The target is a YopX protein domain-containing protein from Thalassavirus.

Target sequence: MKNFECVITSTQPDKYGNVITKEALEKFVGQSKHVYNSFDFSKPPVGMVQHTEIKGDMLIGRGTICDEFLEINDAFFVAPSFLIIKEGEENGHSVYEELEVMDYGLVLDHSDECATPIKEIK

Starting minibinder sequence: QPVMRAGAESLRAVAADYERFVAEHGEDNEAFDREIAEKRGLSRKQVAFLRMIIVLMPDVVEKVRAQQ

Predicted complex (target, then binder):
Amino acid sequence: MKNFECVITSTQPDKYGNVITKEALEKFVGQSKHVYNSFDFSKPPVGMVQHTEIKGDMLIGRGTICDEFLEINDAFFVAPSFLIIKEGEENGHSVYEELEVMDYGLVLDHSDECATPIKEIK
Amino acid sequence: QPVMRAGAESLRAVAADYERFVAEHGEDNEAFDREIAEKRGLSRKQVAFLRMIIVLMPDVVEKVRAQQ
């Protein structure tokens, strides 16, 4: 297990134009959750997001991940999973106003272009 | 899959499916996920996501049901 950091997601519109509000994004702060490879919940988790904070419009995550996923630079993202409790609509796209936070997925492609690949930290 | 998300209506529907399935067949996660994915046009990973909420977070399920 090695330490990682990344931008998990943001309040910016994703590739489909959908938005997580800042208020909804705050639900992710202060929760520790597992990371599952490809959202495959039938297999053991491959890591954990242990610390979360918001900087500007971005949710920053830090935690631990199996070493092999840090051997290839700029390959893997940590993506959120959530249940939509309350949503609105603006300009034909969803606006997520309240969420329940679930575990994370380790993915090769992320819907939020602001997300960054996992990077090893001390 | 670039993000995993579900709505309250989908959770309520699949929670009812889970209750009926377990009552008739017992707990069989792989069979449940396969059958409900086919029935509802969802991926097996999406069904497994909903099933984990149903099994591990019953307070969330009850909150969502009470909002209807």

All structures and binding effects here are computed predictions, with no experimental measurements behind them.

## Mutant 1: M52K

Problem: The starting binder is the first template, meaning the best design so far. What does swapping M52K in its third helix do?

Solution: The swap is predicted to be neutral, so the template stays. Like methionine, lysine lies against target F41, and it adds a salt bridge to target D103. The contacts do not explain why this brings no gain.

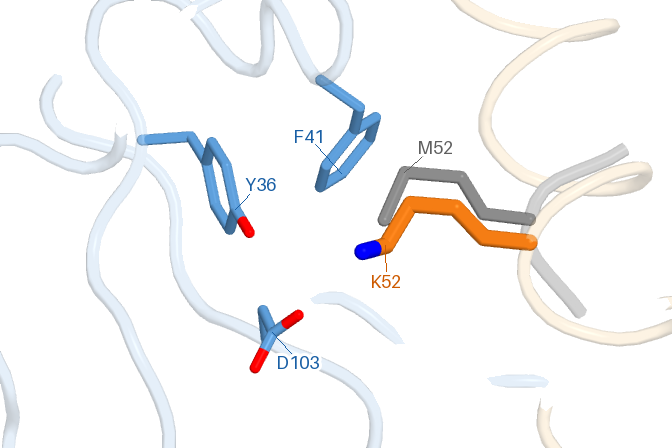
M52K near target Y36, F41 and D103, with the old side chain gray, the new one orange and target residues blue. Throughout, dashed lines are the polar contacts of just the one model drawn; only those that persist from model to model count as bonds in the text.

## Mutant 2: M4Q and N29D

Problem: What follows from M4Q in the binder's strand plus N29D in its second helix?

Solution: The pair is predicted to be strongly deleterious. In the template, M4 touches target F39 and S81 and forms backbone hydrogen bonds with P80 and F82, while N29 has no lasting target contact. The mutant cannot be placed reliably on the target, and neither swap can be singled out.

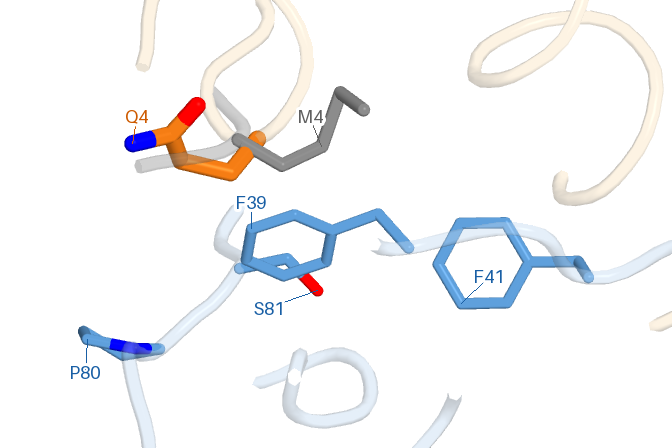
M4Q with target F39, F41, P80 and S81.

## Mutant 3: R5Y and I53A

Problem: How does the binder fare with R5Y in the strand and I53A in helix 3?

Solution: Together they are predicted to stabilize the complex, and both enter the template. Y5 gives up arginine's salt bridge to target D14 and hydrogen bond to Y96, resting instead on F82 and I84. A53 keeps target M102 and gains L83.

Binder F49 also reaches target L83 as binder L11 loses it, and binder M4 gains target F41. The smaller alanine may let the helix settle closer, though the swaps share the credit.

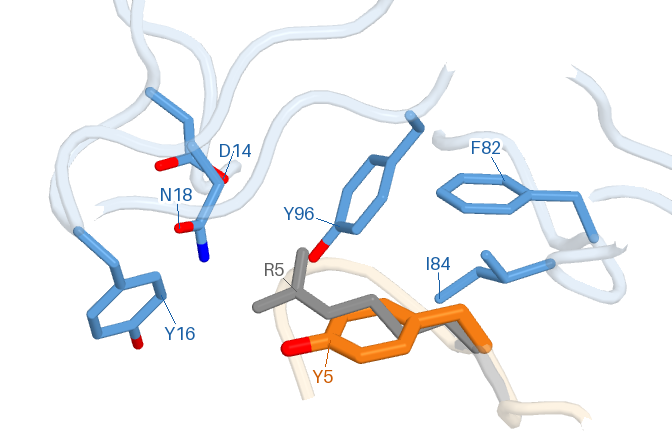
R5Y with target D14, F82, I84 and Y96.

## Mutant 4: A53V

Problem: What happens when A53V enlarges this helix 3 side chain?

Solution: A large destabilization of the complex is predicted, with no dependable binding pose. Branched valine may crowd target L83 and M102, where alanine fits. The starting binder accommodates isoleucine here, however, so the size limit probably depends on the surrounding packing.

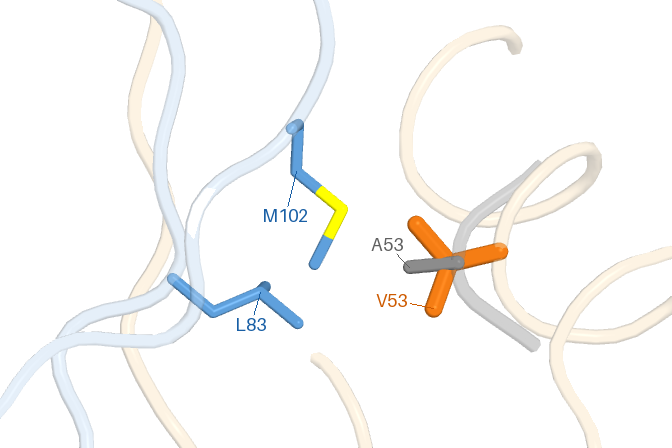
A53V with target L83 and M102.

## Mutant 5: L11W

Problem: What is the effect of L11W in the binder's first helix?

Solution: It is predicted to be highly deleterious. L11 only grazes target L83, and the tryptophan mutant has no convincing placement. The bulky ring may disturb the interface or the binder's own fold.

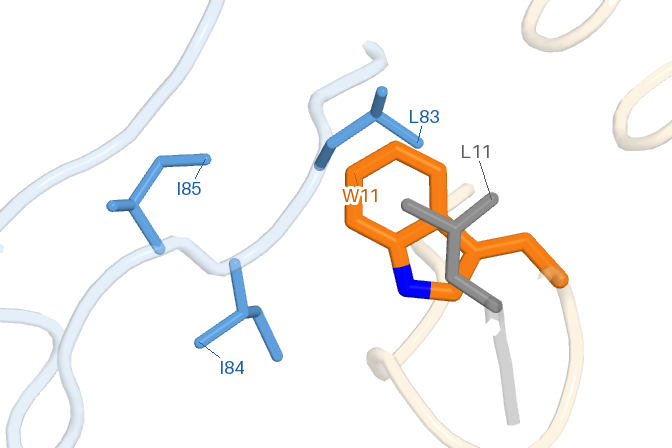
L11W with target L83, I84 and I85.

## Mutant 6: M52K

Problem: What does M52K do now that the template carries Y5 and A53?

Solution: Here it is predicted to be beneficial, and it joins the template. Methionine touches only target F41, whereas lysine lays its hydrocarbon stem along F41 and M102 and pairs its charge with D103. The M102 contact is absent in mutant 1, suggesting that the intervening swaps position lysine better.

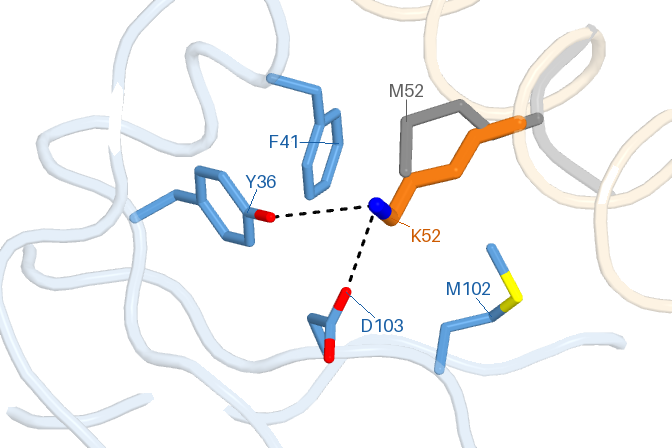
M52K with target Y36, F41, M102 and D103.

## Mutant 7: M4Q

Problem: How does the strand swap M4Q behave alone?

Solution: A neutral effect is predicted, and the template keeps methionine. Q4 retains target F39 and the backbone pairing with F82, trading packing on F41 and S81 for hydrogen bonds to P80 and S81. Binder P2 leaves target H110 and S111, and binder V3 leaves target P80. The new polar bonds may offset these losses.

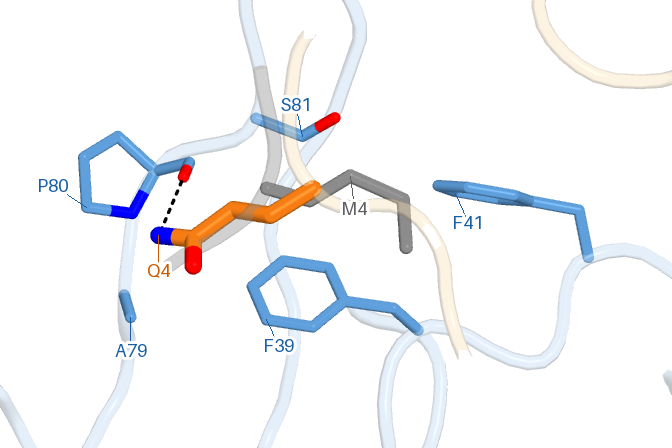
M4Q with target F39, F41, P80 and S81.

## Mutant 8: A6L

Problem: How does the binder's strand respond to A6L?

Solution: The swap is predicted to destabilize the complex severely. Backbone hydrogen bonds to target F82 and I84 persist, and binder L11 regains target L83, but binder V3 and M4 lose target P80 and F41, respectively. Leucine's bulk may shift the strand.

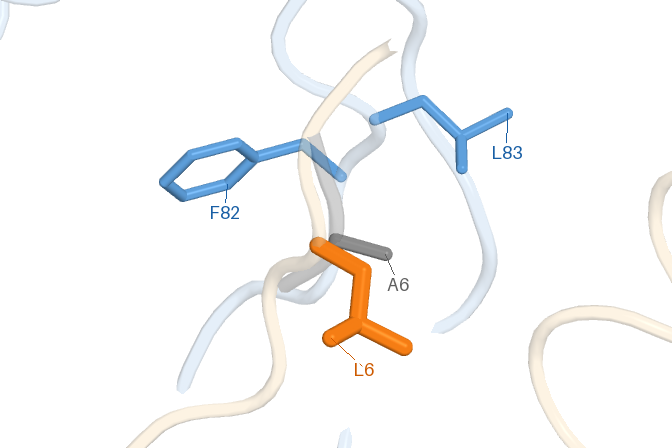
A6L with target F82 and L83.

## Mutant 9: A6L and A8S

Problem: What if A6L is accompanied by A8S in helix 1?

Solution: This mutant is predicted to be strongly deleterious. L6 keeps the strand pairing, and S8 forms a backbone hydrogen bond with target I84, which alanine hardly reaches. Binder Y5 and L11 gain target Y96 and L83, but binder M4 loses target F41 and binder A53 loses target L83. Given mutant 8, A6L is the likely cause.

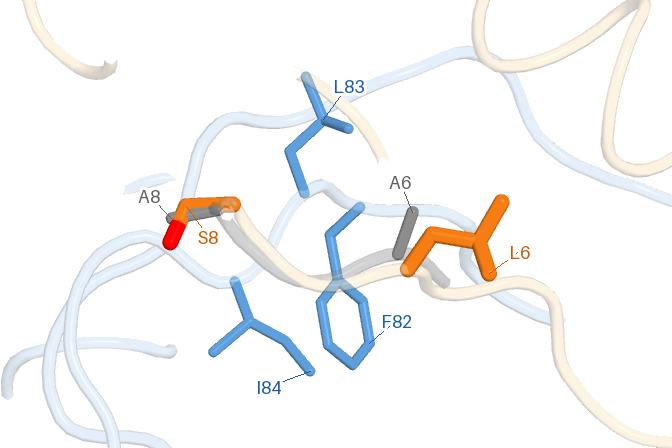
A6L and A8S with target F82, L83 and I84.

## Mutant 10: M4Q and V64A

Problem: What comes of combining M4Q with V64A in helix 4?

Solution: The combination is predicted to destabilize the complex greatly. Q4 sheds the same packing as in mutant 7, now without the extra hydrogen bonds. Position 64 loses its faint contact with target I85, which binder Q67 now touches. Since M4Q alone is neutral, V64A or the pairing seems responsible, perhaps through looser packing within the binder.

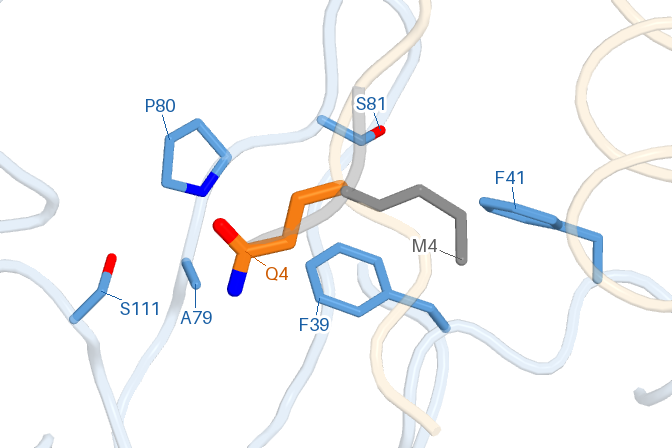
M4Q with target F39, F41, P80 and S81.

## Mutant 11: A8S and V55R

Problem: How does A8S fare alongside V55R in helix 3?

Solution: A strongly deleterious effect is predicted. S8 gains two hydrogen bonds to the backbone of target I84, while binder K52 loses target F41. Neither valine nor arginine at 55 engages the target consistently. Arginine might disrupt the binder's own packing, but the swaps are not separated here.

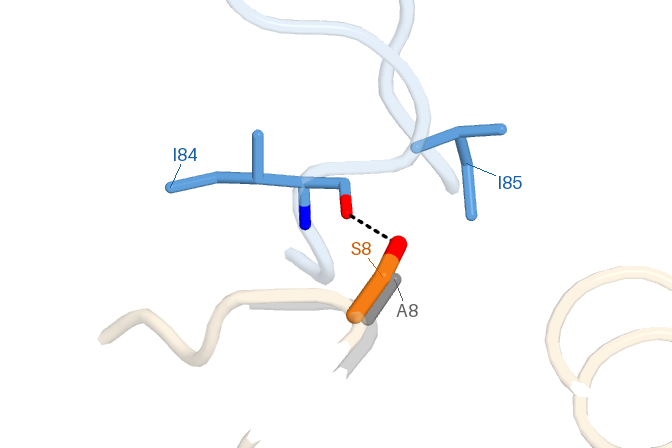
A8S with target I84 and I85.

## Mutant 12: Y5M and A8L

Problem: What do Y5M in the strand and A8L in helix 1 do together?

Solution: They are predicted to be deleterious. M5 keeps target F82 and I84 and adds Y96, while L8 reaches target I85. Binder M57 gains target E100, but binder K63 loses its salt bridge to target E98. That loss, or removing the aromatic ring, may outweigh the added packing.

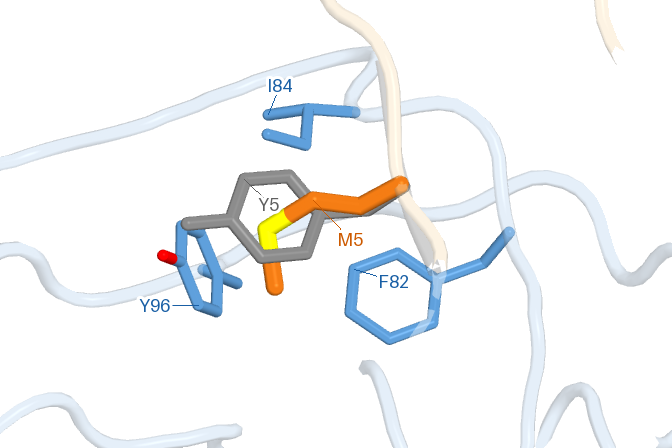
Y5M with target F82, I84 and Y96.

## Mutant 13: Y5E and V60R

Problem: What is the result of Y5E in the strand with V60R in helix 4?

Solution: The complex is predicted to be sharply destabilized. E5 still touches target F82 and I84, and R60 adds a salt bridge to valine's existing contact with target E100. A carboxylate beside hydrophobic residues is plausibly costly, although V60R could also contribute.

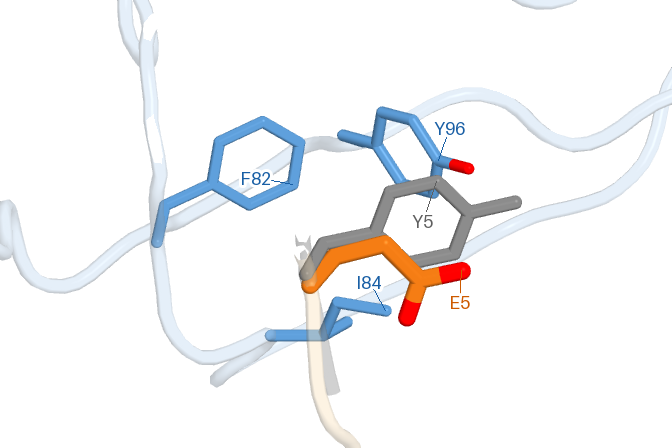
Y5E with target F82, I84 and Y96.

## Mutant 14: M4F and K52I

Problem: How do M4F in the strand and K52I in helix 3 affect the complex?

Solution: They are predicted to destabilize it heavily. F4 keeps target F39 and F41 but loses S81. I52 holds only target F41, giving up M102 and the D103 salt bridge. This removes the contacts gained in mutant 6, which probably explains part of the drop.

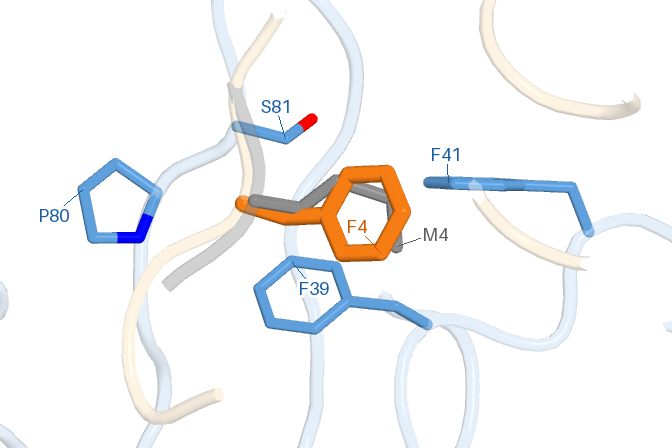
M4F with target F39, F41, P80 and S81.

## Mutant 15: F49M and K52E

Problem: What happens when helix 3 carries both F49M and K52E?

Solution: The prediction is strongly deleterious. F49 spans target F41, S81, F82, L83 and M102, whereas methionine keeps only M102. E52 loses lysine's packing and puts a negative charge beside target D103. Binder M4 and A53 also lose target F41 and L83. Reduced packing and charge repulsion probably both matter.

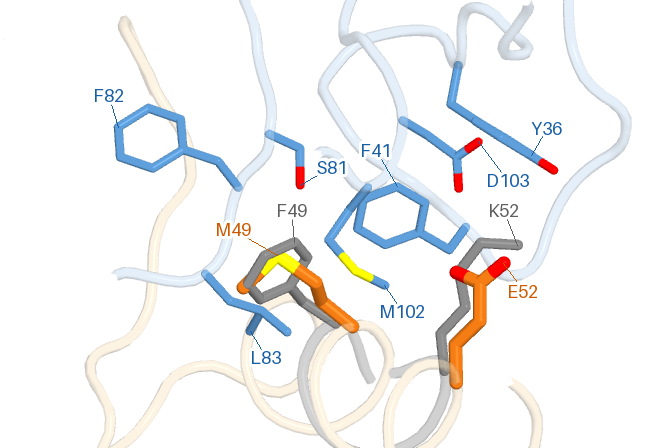
F49M and K52E with target F41, S81, F82, L83, M102 and D103.

## Mutant 16: K45R

Problem: What does K45R in helix 3 change?

Solution: It is predicted to be neutral, so lysine stays. Both residues hydrogen-bond to the backbone of target S38 and lie against D40. Arginine adds a salt bridge to D40, perhaps worth little because water competes for the charges.

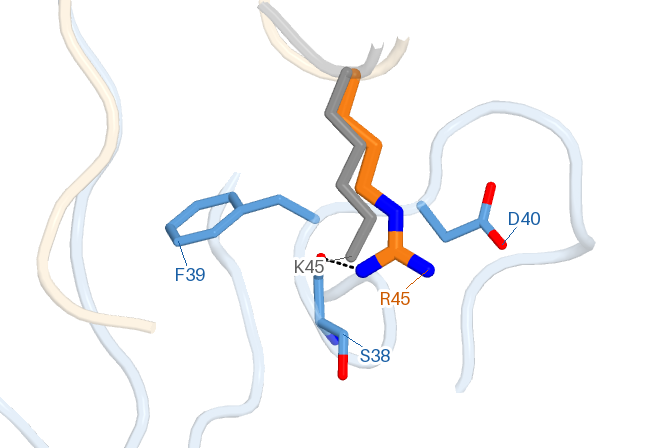
K45R with target S38, F39 and D40.

## Mutant 17: L11N and F49Q

Problem: How does the binder respond to L11N in helix 1 and F49Q in helix 3?

Solution: These swaps are predicted to be severely deleterious, leaving the binding pose uncertain. Polar amides replace both the leucine near target L83 and the ring covering the patch around target F41 and M102. Losing that ring is a plausible cause, but L11N may also weaken the fold.

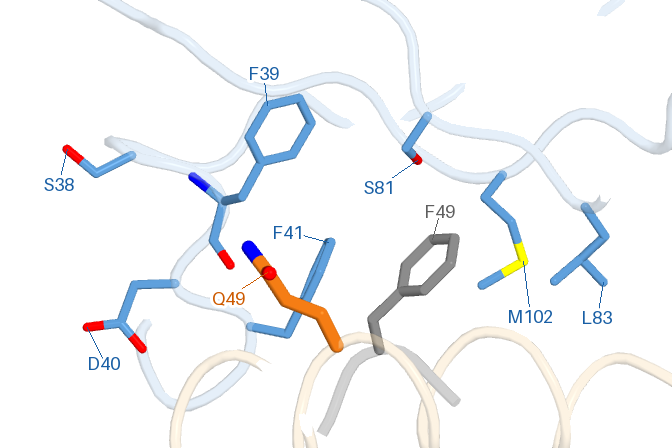
F49Q, overlaid on the template's pose, with target F41, S81, L83 and M102.

## Mutant 18: V3M and A8S

Problem: What results from V3M, just before the strand, combined with A8S?

Solution: The pair is predicted to be beneficial and is carried into the template. The longer M3 keeps target P80 and F82 and extends to H110. S8 makes two hydrogen bonds to the backbone of target I84, and binder K63 gains target I85. Both ends of the strand appear better anchored, though neither swap is tested alone.

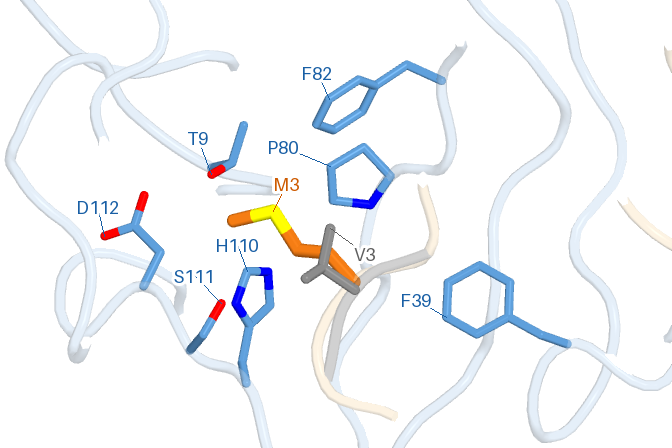
V3M with target P80, F82 and H110.

## Mutant 19: A6L and K45R

Problem: How does this template respond to A6L plus K45R?

Solution: Major destabilization of the complex is predicted. L6 preserves the backbone pairing, and R45 adds target F39 and a salt bridge to D40, but binder A53 and K63 lose target L83 and I85. A6L is the likelier cause, since it appears only in deleterious mutants and K45R alone is neutral on the previous template.

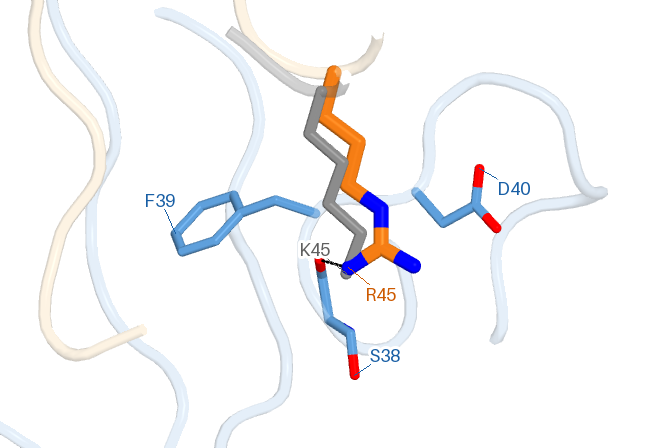
K45R with target S38, F39 and D40.

## What the target wants

The best design is mutant 18, carrying V3M, R5Y, A8S, M52K and I53A. It is predicted to be far more favorable than the start, with a confidently modelled interface.

Final sequence: QPMMYAGSESLRAVAADYERFVAEHGEDNEAFDREIAEKRGLSRKQVAFLRKAIVLMPDVVEKVRAQQ

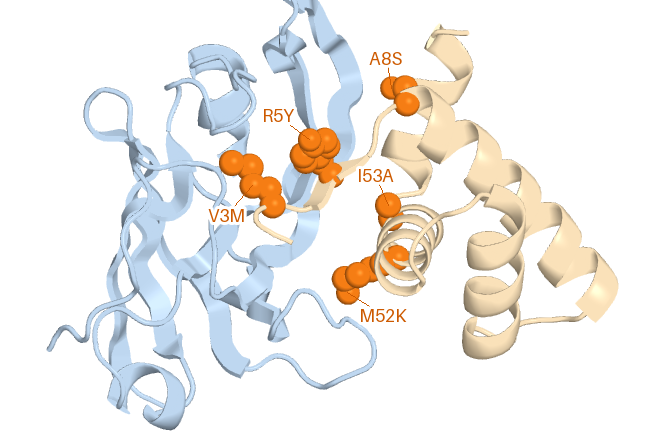
The final complex, with the target pale blue, the binder pale orange and the side chains changed from the start as orange spheres.

The predictions favor a binder strand paired with the target backbone from P80 to I84. Along it, they favor a long nonpolar residue at 3, methionine or glutamine at 4, tyrosine at 5 against target F82 and I84, small alanine at 6 and hydrogen-bonding serine at 8. The preferences at 3, 5 and 8 rest on paired swaps.

In binder helix 3, they favor an aromatic F49 on the patch formed by target F41, L83 and M102, a small A53 beside it, and K52 reaching target D103. At the edges, lysine or arginine at 45 suits target S38 and D40, while binder K63 pairs with target E98 and E100.

The predictions argue against added bulk at binder positions 6, 11 and 53 and, less directly, against acidic residues at 5 or 52, replacing F49, or altering V55 and V64. An extra salt bridge alone does not ensure a predicted gain, and the favored designs preserve the hydrophobic packing around their polar contacts.